# Substitutions in a minibinder against a NUDIX domain-containing protein

The target was a NUDIX domain-containing protein from *Myroides pelagicus*.

Target sequence: MVCVIHLTVIQQNWLNLHTAGLVVVDSGRLLLAYSNNKKAWYLPGGKIDSLENSREALIREIEEELSLIIAPDELTYLCPITAPAYGEKLNIMMRQDCYTYPLKGQVVQANNEIGAVKYFSYQEYLQEPILVPGVLMVYEQLTDRAML

Starting binder sequence: SRRRRREAEARILRRMIMRLQIMLTMIEQQLRQIQMEKMELAAAYGGGKMSEEEYEEQMEILDFMEEELQDEYMELEEELEELERRRRRRRRQ

Backbone model:
């Protein structure tokens, strides 16, 4: 058992937080959204509601966050990500379904709690004062798949 | 081939470095959450919503978790520095 995971299991039971995330890569850079509430850059997306699947949740969240309307067939499933949920209690584990989307020069506009959107290379992202483990795992997945 | 072997070794080293960065970042996140929970305990105690015994018990648990995480962070940070030195040496060759 990984030492970090061992310490986070001290409360004995994990609660799962199911989410969906959008992966847009352009010229070796990953699109991230800045949350004014969480004060960090994270993968665009959000929590899955009880009556929707991850694809449906992602479409809803992206329209809300980025004013972008995505058709279901424009999303391609990429991978699941499991990480301690950022900004949540110590016993909450995020289970995130990640989908790729071919954004082709479209301008996305930050809405609601999203203060900005920006493309980051891995090295540029590492310079941010707060890093999110789930985002780092996405960079790892993209690197392993030669998608960056 | 010699080229293929060098490329495989570089990929393994890069992956090890990325994995350590993920682990360090998870610890940083947990340490920040522990500080927030300590602040919440202090507010509950100062507001008369918690006995001194209950406060001390809960704070002891958080202090223990914090110490364990800080120790692990230091160990992993040293390992990351060693892997970064290995990566720099390979690039010079």
């Amino acid at each position: 058992m990984v030492c970090v995971i061992h310490l986070t299991v001290i409360q004995q039971n994990w609660l799962n937080l199911h989410t969906a995330g959008l992966v847009v890569v352009d010229s070796g850079r990953l699109l991230l959204a800045y949350s004014n509430n969480k004060k960090a850059w994270y993968l665009p997306g959000g929590k899955i509601d009880s009556l929707e699947n991850s694809r449906e949740a992602l479409i809803r969240e992206i329209e809300e966050e980025l004013s972008l309307i995505i058709a279901p067939d424009e999303l391609t499933y990429l991978c699941p990500i499991t990480a301690p949920a950022y900004g949540e209690k110590l016993n909450i584990m995020m289970r995130q379904d990640c989908y790729t989307y071919p954004l082709k020069g479209q301008v996305v506009q930050a809405n609601n709690e999203i203060g900005a959107v920006k493309y980051f290379s891995y090295q540029e992202y590492l310079q941010e004062p707060i890093l999110v483990p789930g985002v780092l795992m996405v960079y790892e997945q993209l690197t392993d798949r030669a998608m960056l | 081939s010699r080229r293929r072997r060098r490329e495989a070794e570089a990929r393994i080293l890069r992956r090890m470095i990325m994995r350590l960065q993920i682990m360090l970042t998870m610890i940083e996140q947990q340490l920040r959450q522990i500080q927030m929970e300590k602040m919440e305990l202090a507010a509950a105690y100062g507001g008369g919503k918690m006995s001194e015994e209950e406060y001390e018990e809960q704070m002891e648990i958080l202090d223990f978790m914090e110490e364990e995480l800080q120790d692990e962070y230091m160990e992993l940070e040293e390992e990351l520095e060693e892997l970064e030195r290995r990566r720099r040496r390979r690039r010079r060759q």

All structures and binding outcomes below were predicted computationally, and none was measured.

## I22F

Against the starting design, the first incumbent, I22F likely lost on binding by a wide margin. In the binder's first helix, I22 had rested against target L136, M137 and E140, whereas the mutant could not be placed reliably. The site may lack room for an aromatic ring.

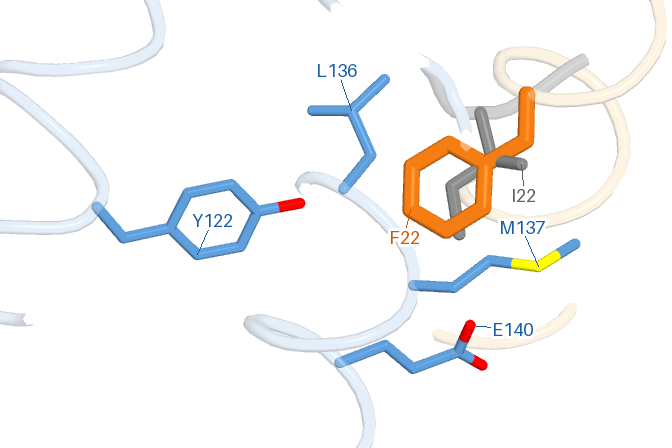
I22F beside target Y122, L136, M137 and E140, with the old side chain gray, the new one orange and target residues blue. Dashes in these pictures mark polar contacts in a single prediction; a bond that most other predictions lack is treated as absent in the text.

## E37R and E72L

The interface after E37R and E72L was plausibly far less stable. Binder E37, in the first helix, had touched target L90, and E72, in the second, target C3. No dependable complex emerged, and the effects of the two substitutions could not be separated.

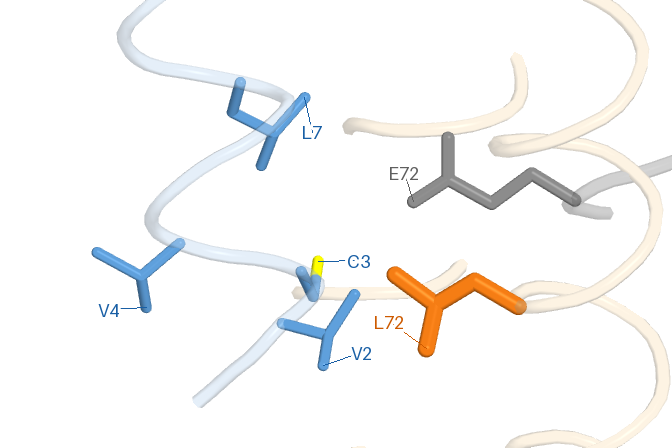
E72L with target V2, C3, V4 and L7.

## E37I and E72F

Introduced into the incumbent, E37I and E72F produced a large predicted loss in binding. Hydrophobic side chains might seem natural partners for target L90 and C3, but using them in place of both glutamates left the binder's position uncertain.

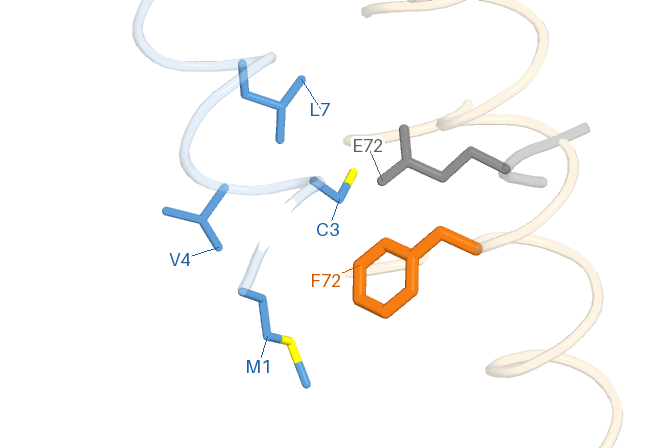
E72F with target M1, C3, V4 and L7.

## I22V and E37R

The I22V and E37R mutant's modelled binding greatly underperformed the incumbent's. Valine shortened the side chain facing target L136, M137 and E140, while arginine reversed the charge beside target L90. Either could have contributed to the lack of a well-defined complex.

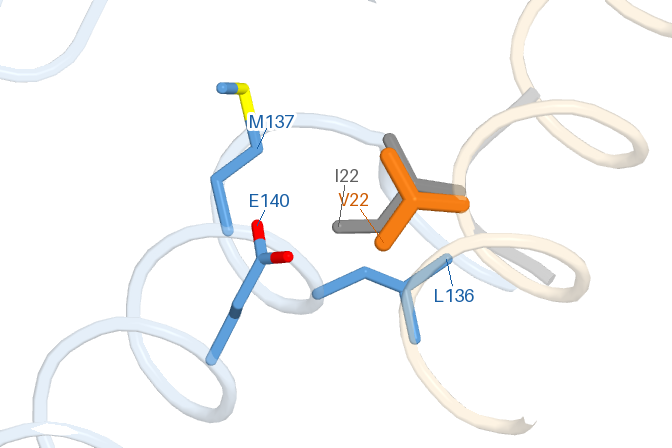
I22V with target L136, M137 and E140.

## E37H

Predicted affinity after E37H stood far below that of the incumbent. A largely neutral ring replaced the carboxylate near target L90, and the binding mode became uncertain. The original contact did not explain so large an effect.

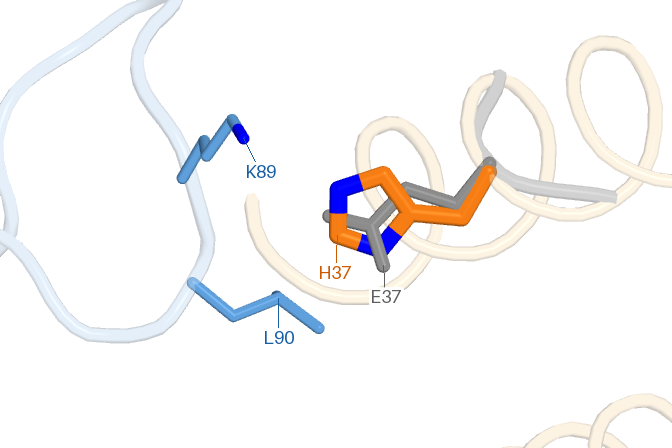
E37H laid onto the earlier design's pose, with target K89 and L90.

## Q29L and E72L

On this prediction, Q29L with E72L would make binding much weaker. First-helix Q29 had hydrogen-bonded to the backbone of target P84 and A85 and lain against Y86 and P133, while binder E72 had met target C3. The double mutant gave no trustworthy placement.

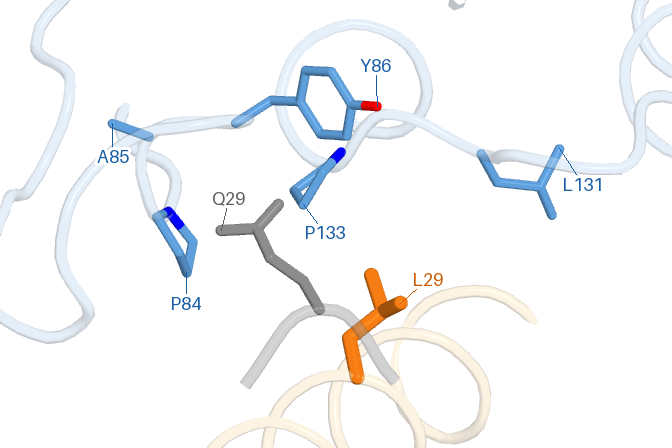
Q29L with target P84, A85, Y86, L131 and P133.

## R14N and I22S

Against the incumbent, R14N with I22S likely lost heavily on binding. First-helix R14 had contacted target T143, but the mutant's contacts could not be assigned. A small, polar serine may cover target L136 and M137 poorly, although I22S was not tested alone.

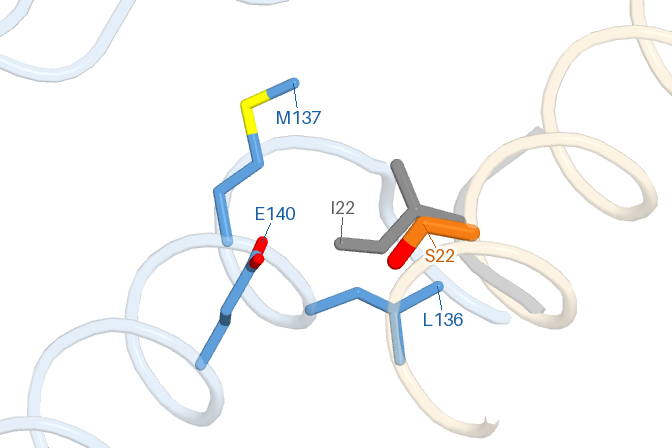
I22S with target L136, M137 and E140.

## Q29L

The interface after Q29L alone was plausibly much less stable. No reliable bound arrangement appeared, even with binder E72 intact. Leucine cannot reproduce glutamine's hydrogen bonds, and its nonpolar bulk may fit poorly against the backbone of target P84 and A85.

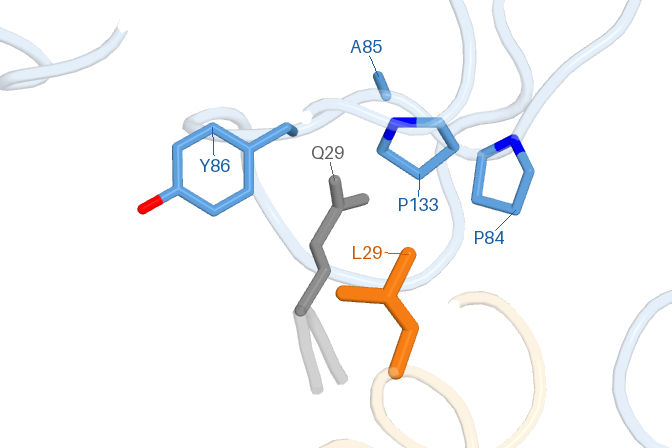
Q29L with target P84, A85, Y86 and P133.

## Q21R and Q30I

Introduced into the still unaltered starting design, Q21R and Q30I produced a predicted gain in binding, and this mutant became the incumbent. Both first-helix positions kept their partners, R21 against target L126 and I30 against target L90. Arginine's long aliphatic stem or isoleucine's nonpolar surface may have suited these leucines better, but neither substitution was isolated.

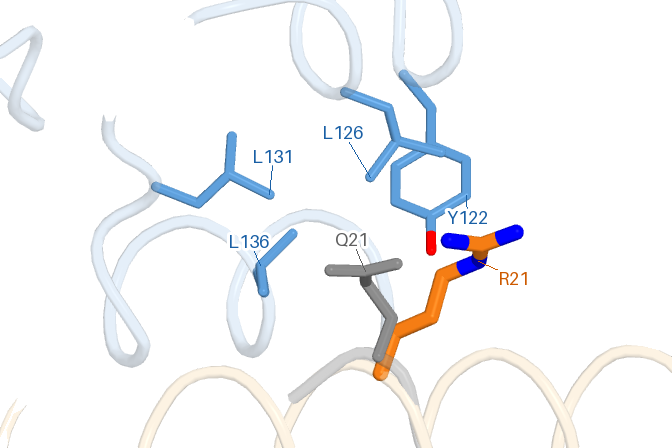
Q21R with target Y122, L126, L131 and L136.

## R14L

The R14L mutant's computed binding roughly paralleled the incumbent's, and the substitution was not retained. Leucine only grazed target T143, where arginine had packed. Contacts from binder M26 to target M137 and binder M65 to target I10 also lapsed, at little apparent net cost.

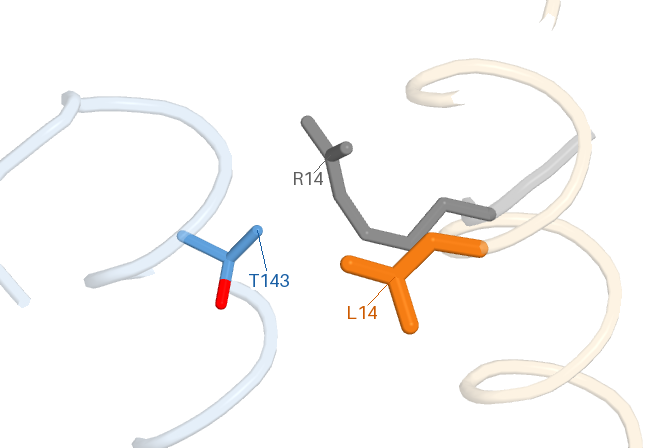
R14L with target T143.

## E72A

Expected affinity after E72A stood about level with that of the incumbent, which was kept. Binder E72 had touched target C3 and hydrogen-bonded to its backbone. Alanine made no persistent contact, and binder M26 again parted from target M137, suggesting that these interactions contributed little.

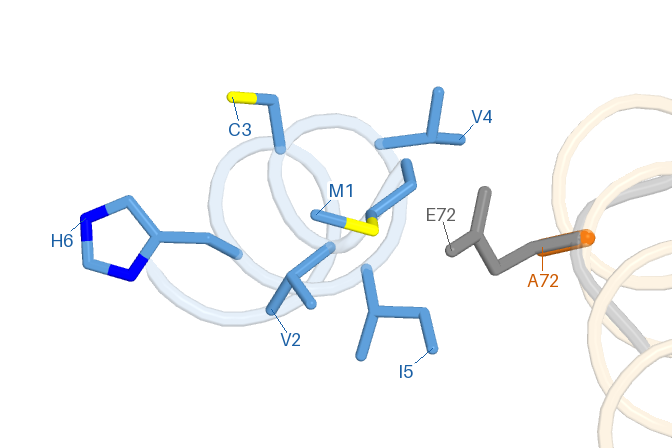
E72A with target M1 through H6.

## E37A

On this prediction, E37A would make binding stronger, and it was carried forward. Alanine gave up glutamate's steady contact with target L90, and binder M26 lost target M137, so the contacts did not explain the gain. Given the E37H result, small size may have mattered more than simply removing the charge.

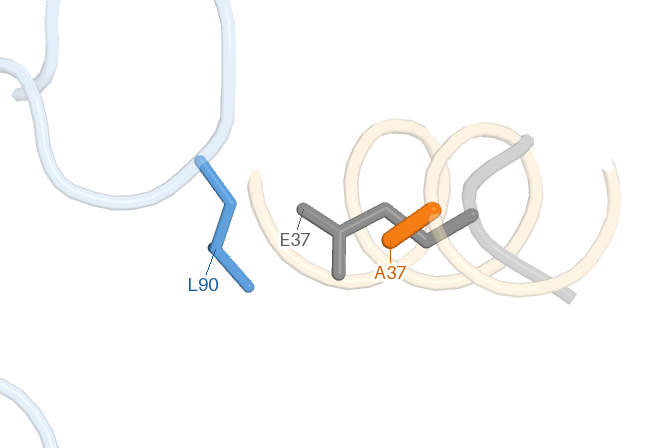
E37A with target L90.

## I22L and Q29L

Against the new incumbent, I22L with Q29L likely lost badly on binding. I22L shifted a side-chain branch beside target L136, M137 and E140, while Q29L removed the amide bonded to target P84 and A85. No credible placement resulted. Because Q29L had been damaging alone, this revealed little about I22L.

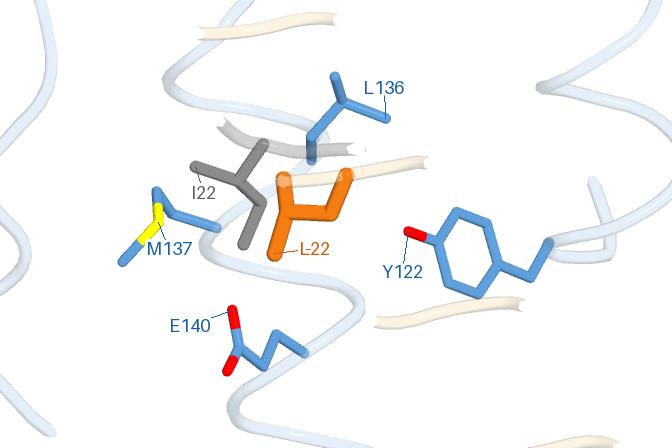
I22L with target Y122, L136, M137 and E140.

## M26W and Q33M

The interface after M26W and Q33M, both in the first helix, was plausibly far less stable. W26 kept methionine's contacts with target P84 and P133 and added A83, M93 and M137. M33 retained target L90 and reached W14, but lost glutamine's hydrogen bonds to the backbone of target A85 and E88. Binder Q29 also lost its bond to target P84. The added packing apparently failed to offset the lost polar interactions, though neither substitution could be singled out.

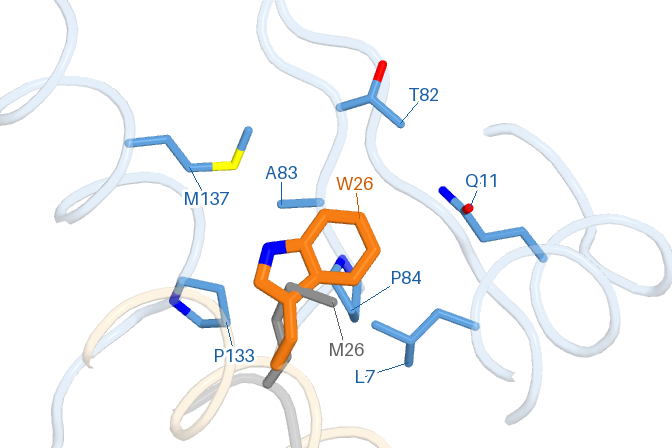
M26W with target A83, P84, P133 and M137 among its neighbours.

## T25A and Q29T

Introduced into the incumbent, T25A and Q29T produced a gain in modelled binding, and both were retained. First-helix A25 kept threonine's contacts with target L131 and P133 but not L136. T29 lay against target P84, Y86 and P133 without glutamine's backbone hydrogen bonds, which were therefore dispensable here. Binder R32 newly reached target I130, and binder Q33 reached target K89. The smaller pair may have let the helix settle more snugly.

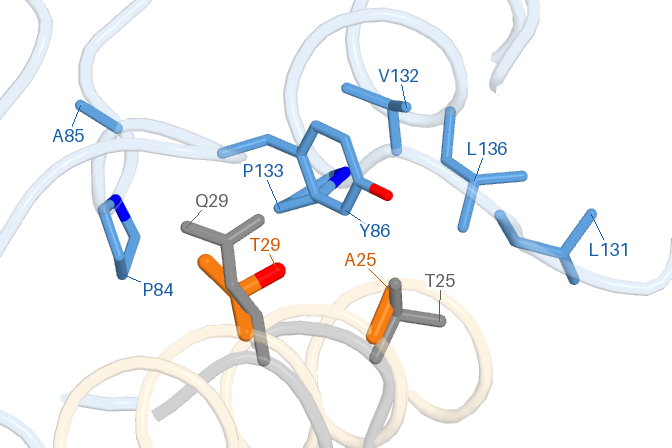
Q29T and T25A with target P84, A85, Y86, L131, P133 and L136.

## R32T

The R32T mutant's predicted binding approximately paralleled the incumbent's, so R32 stayed. The shorter threonine lost arginine's contact with target I130, and binder A25 separated from target L131. Neither contact appeared essential.

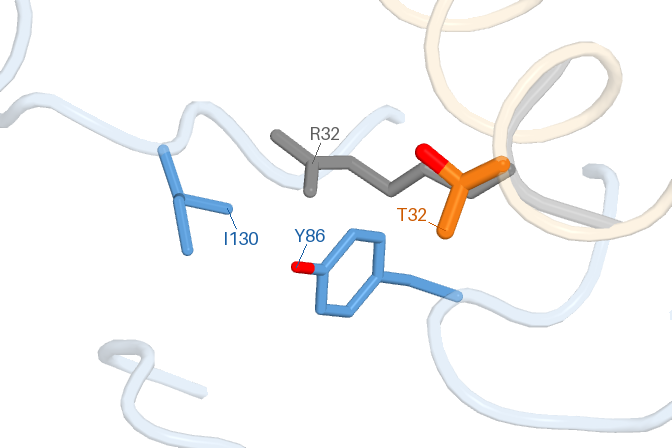
R32T with target Y86 and I130.

## M18Y and L62Q

Computed affinity after M18Y and L62Q stood far below that of the incumbent. First-helix Y18 kept methionine's contacts with target Y122, Y139 and E140 but lost T143, while binder R32 gained target Y86. Second-helix position 62 merely brushed target L90 before and after. A rigid ring may have fitted less well than flexible methionine, although an effect of L62Q on the binder's own packing remained possible.

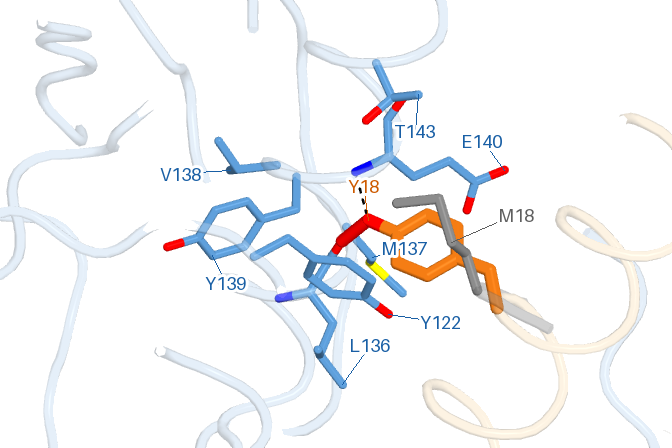
M18Y with nearby target residues including Y122, Y139, E140 and T143.

## The design with Q21R, T25A, Q29T, Q30I and E37A

The best design combined Q21R, T25A, Q29T, Q30I and E37A. It was predicted to bind far better than the start, with a confidently modelled interface.

Final binder sequence: SRRRRREAEARILRRMIMRLRIMLAMIETILRQIQMAKMELAAAYGGGKMSEEEYEEQMEILDFMEEELQDEYMELEEELEELERRRRRRRRQ

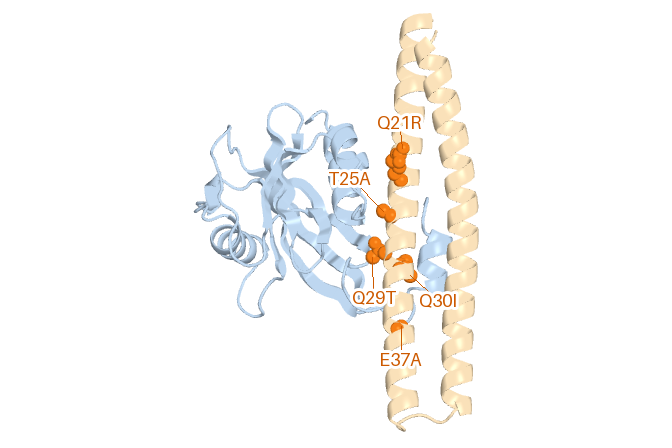
The final complex, with the target pale blue, the binder pale orange and side chains that differ from the start as orange spheres.

The predictions favored an interface carried by the binder's first helix, with nonaromatic hydrophobic side chains at its centre. M18 lay against target Y122, Y139, E140 and T143, I22 against target L136, M137 and E140, and M26 against target P84, P133 and M137. Binder R21, I30 and I34 covered target L126, P84 and L90, respectively. From the second helix, M65 met target I10 and L90, and L69 met target H6.

Polar interactions flanked this core. Binder Q33 hydrogen-bonded to the backbone of target A85 and K89. Binder R15, R19 and E40, none of which was varied, formed salt bridges with target D144, E140 and K89, respectively.

Small residues were favored at binder positions 25 and 29, tested as an alanine and threonine pair, and at 37, where alanine touched target L90 in the final model. Positions 14, 32 and 72 tolerated the single substitutions tried. The predictions argued most directly against phenylalanine at 22, leucine at 29 and histidine at 37. With less certainty, because the evidence came from double mutants, they also disfavored other replacements of I22, arginine or isoleucine at 37, aromatics at 18 or 26, and methionine at 33.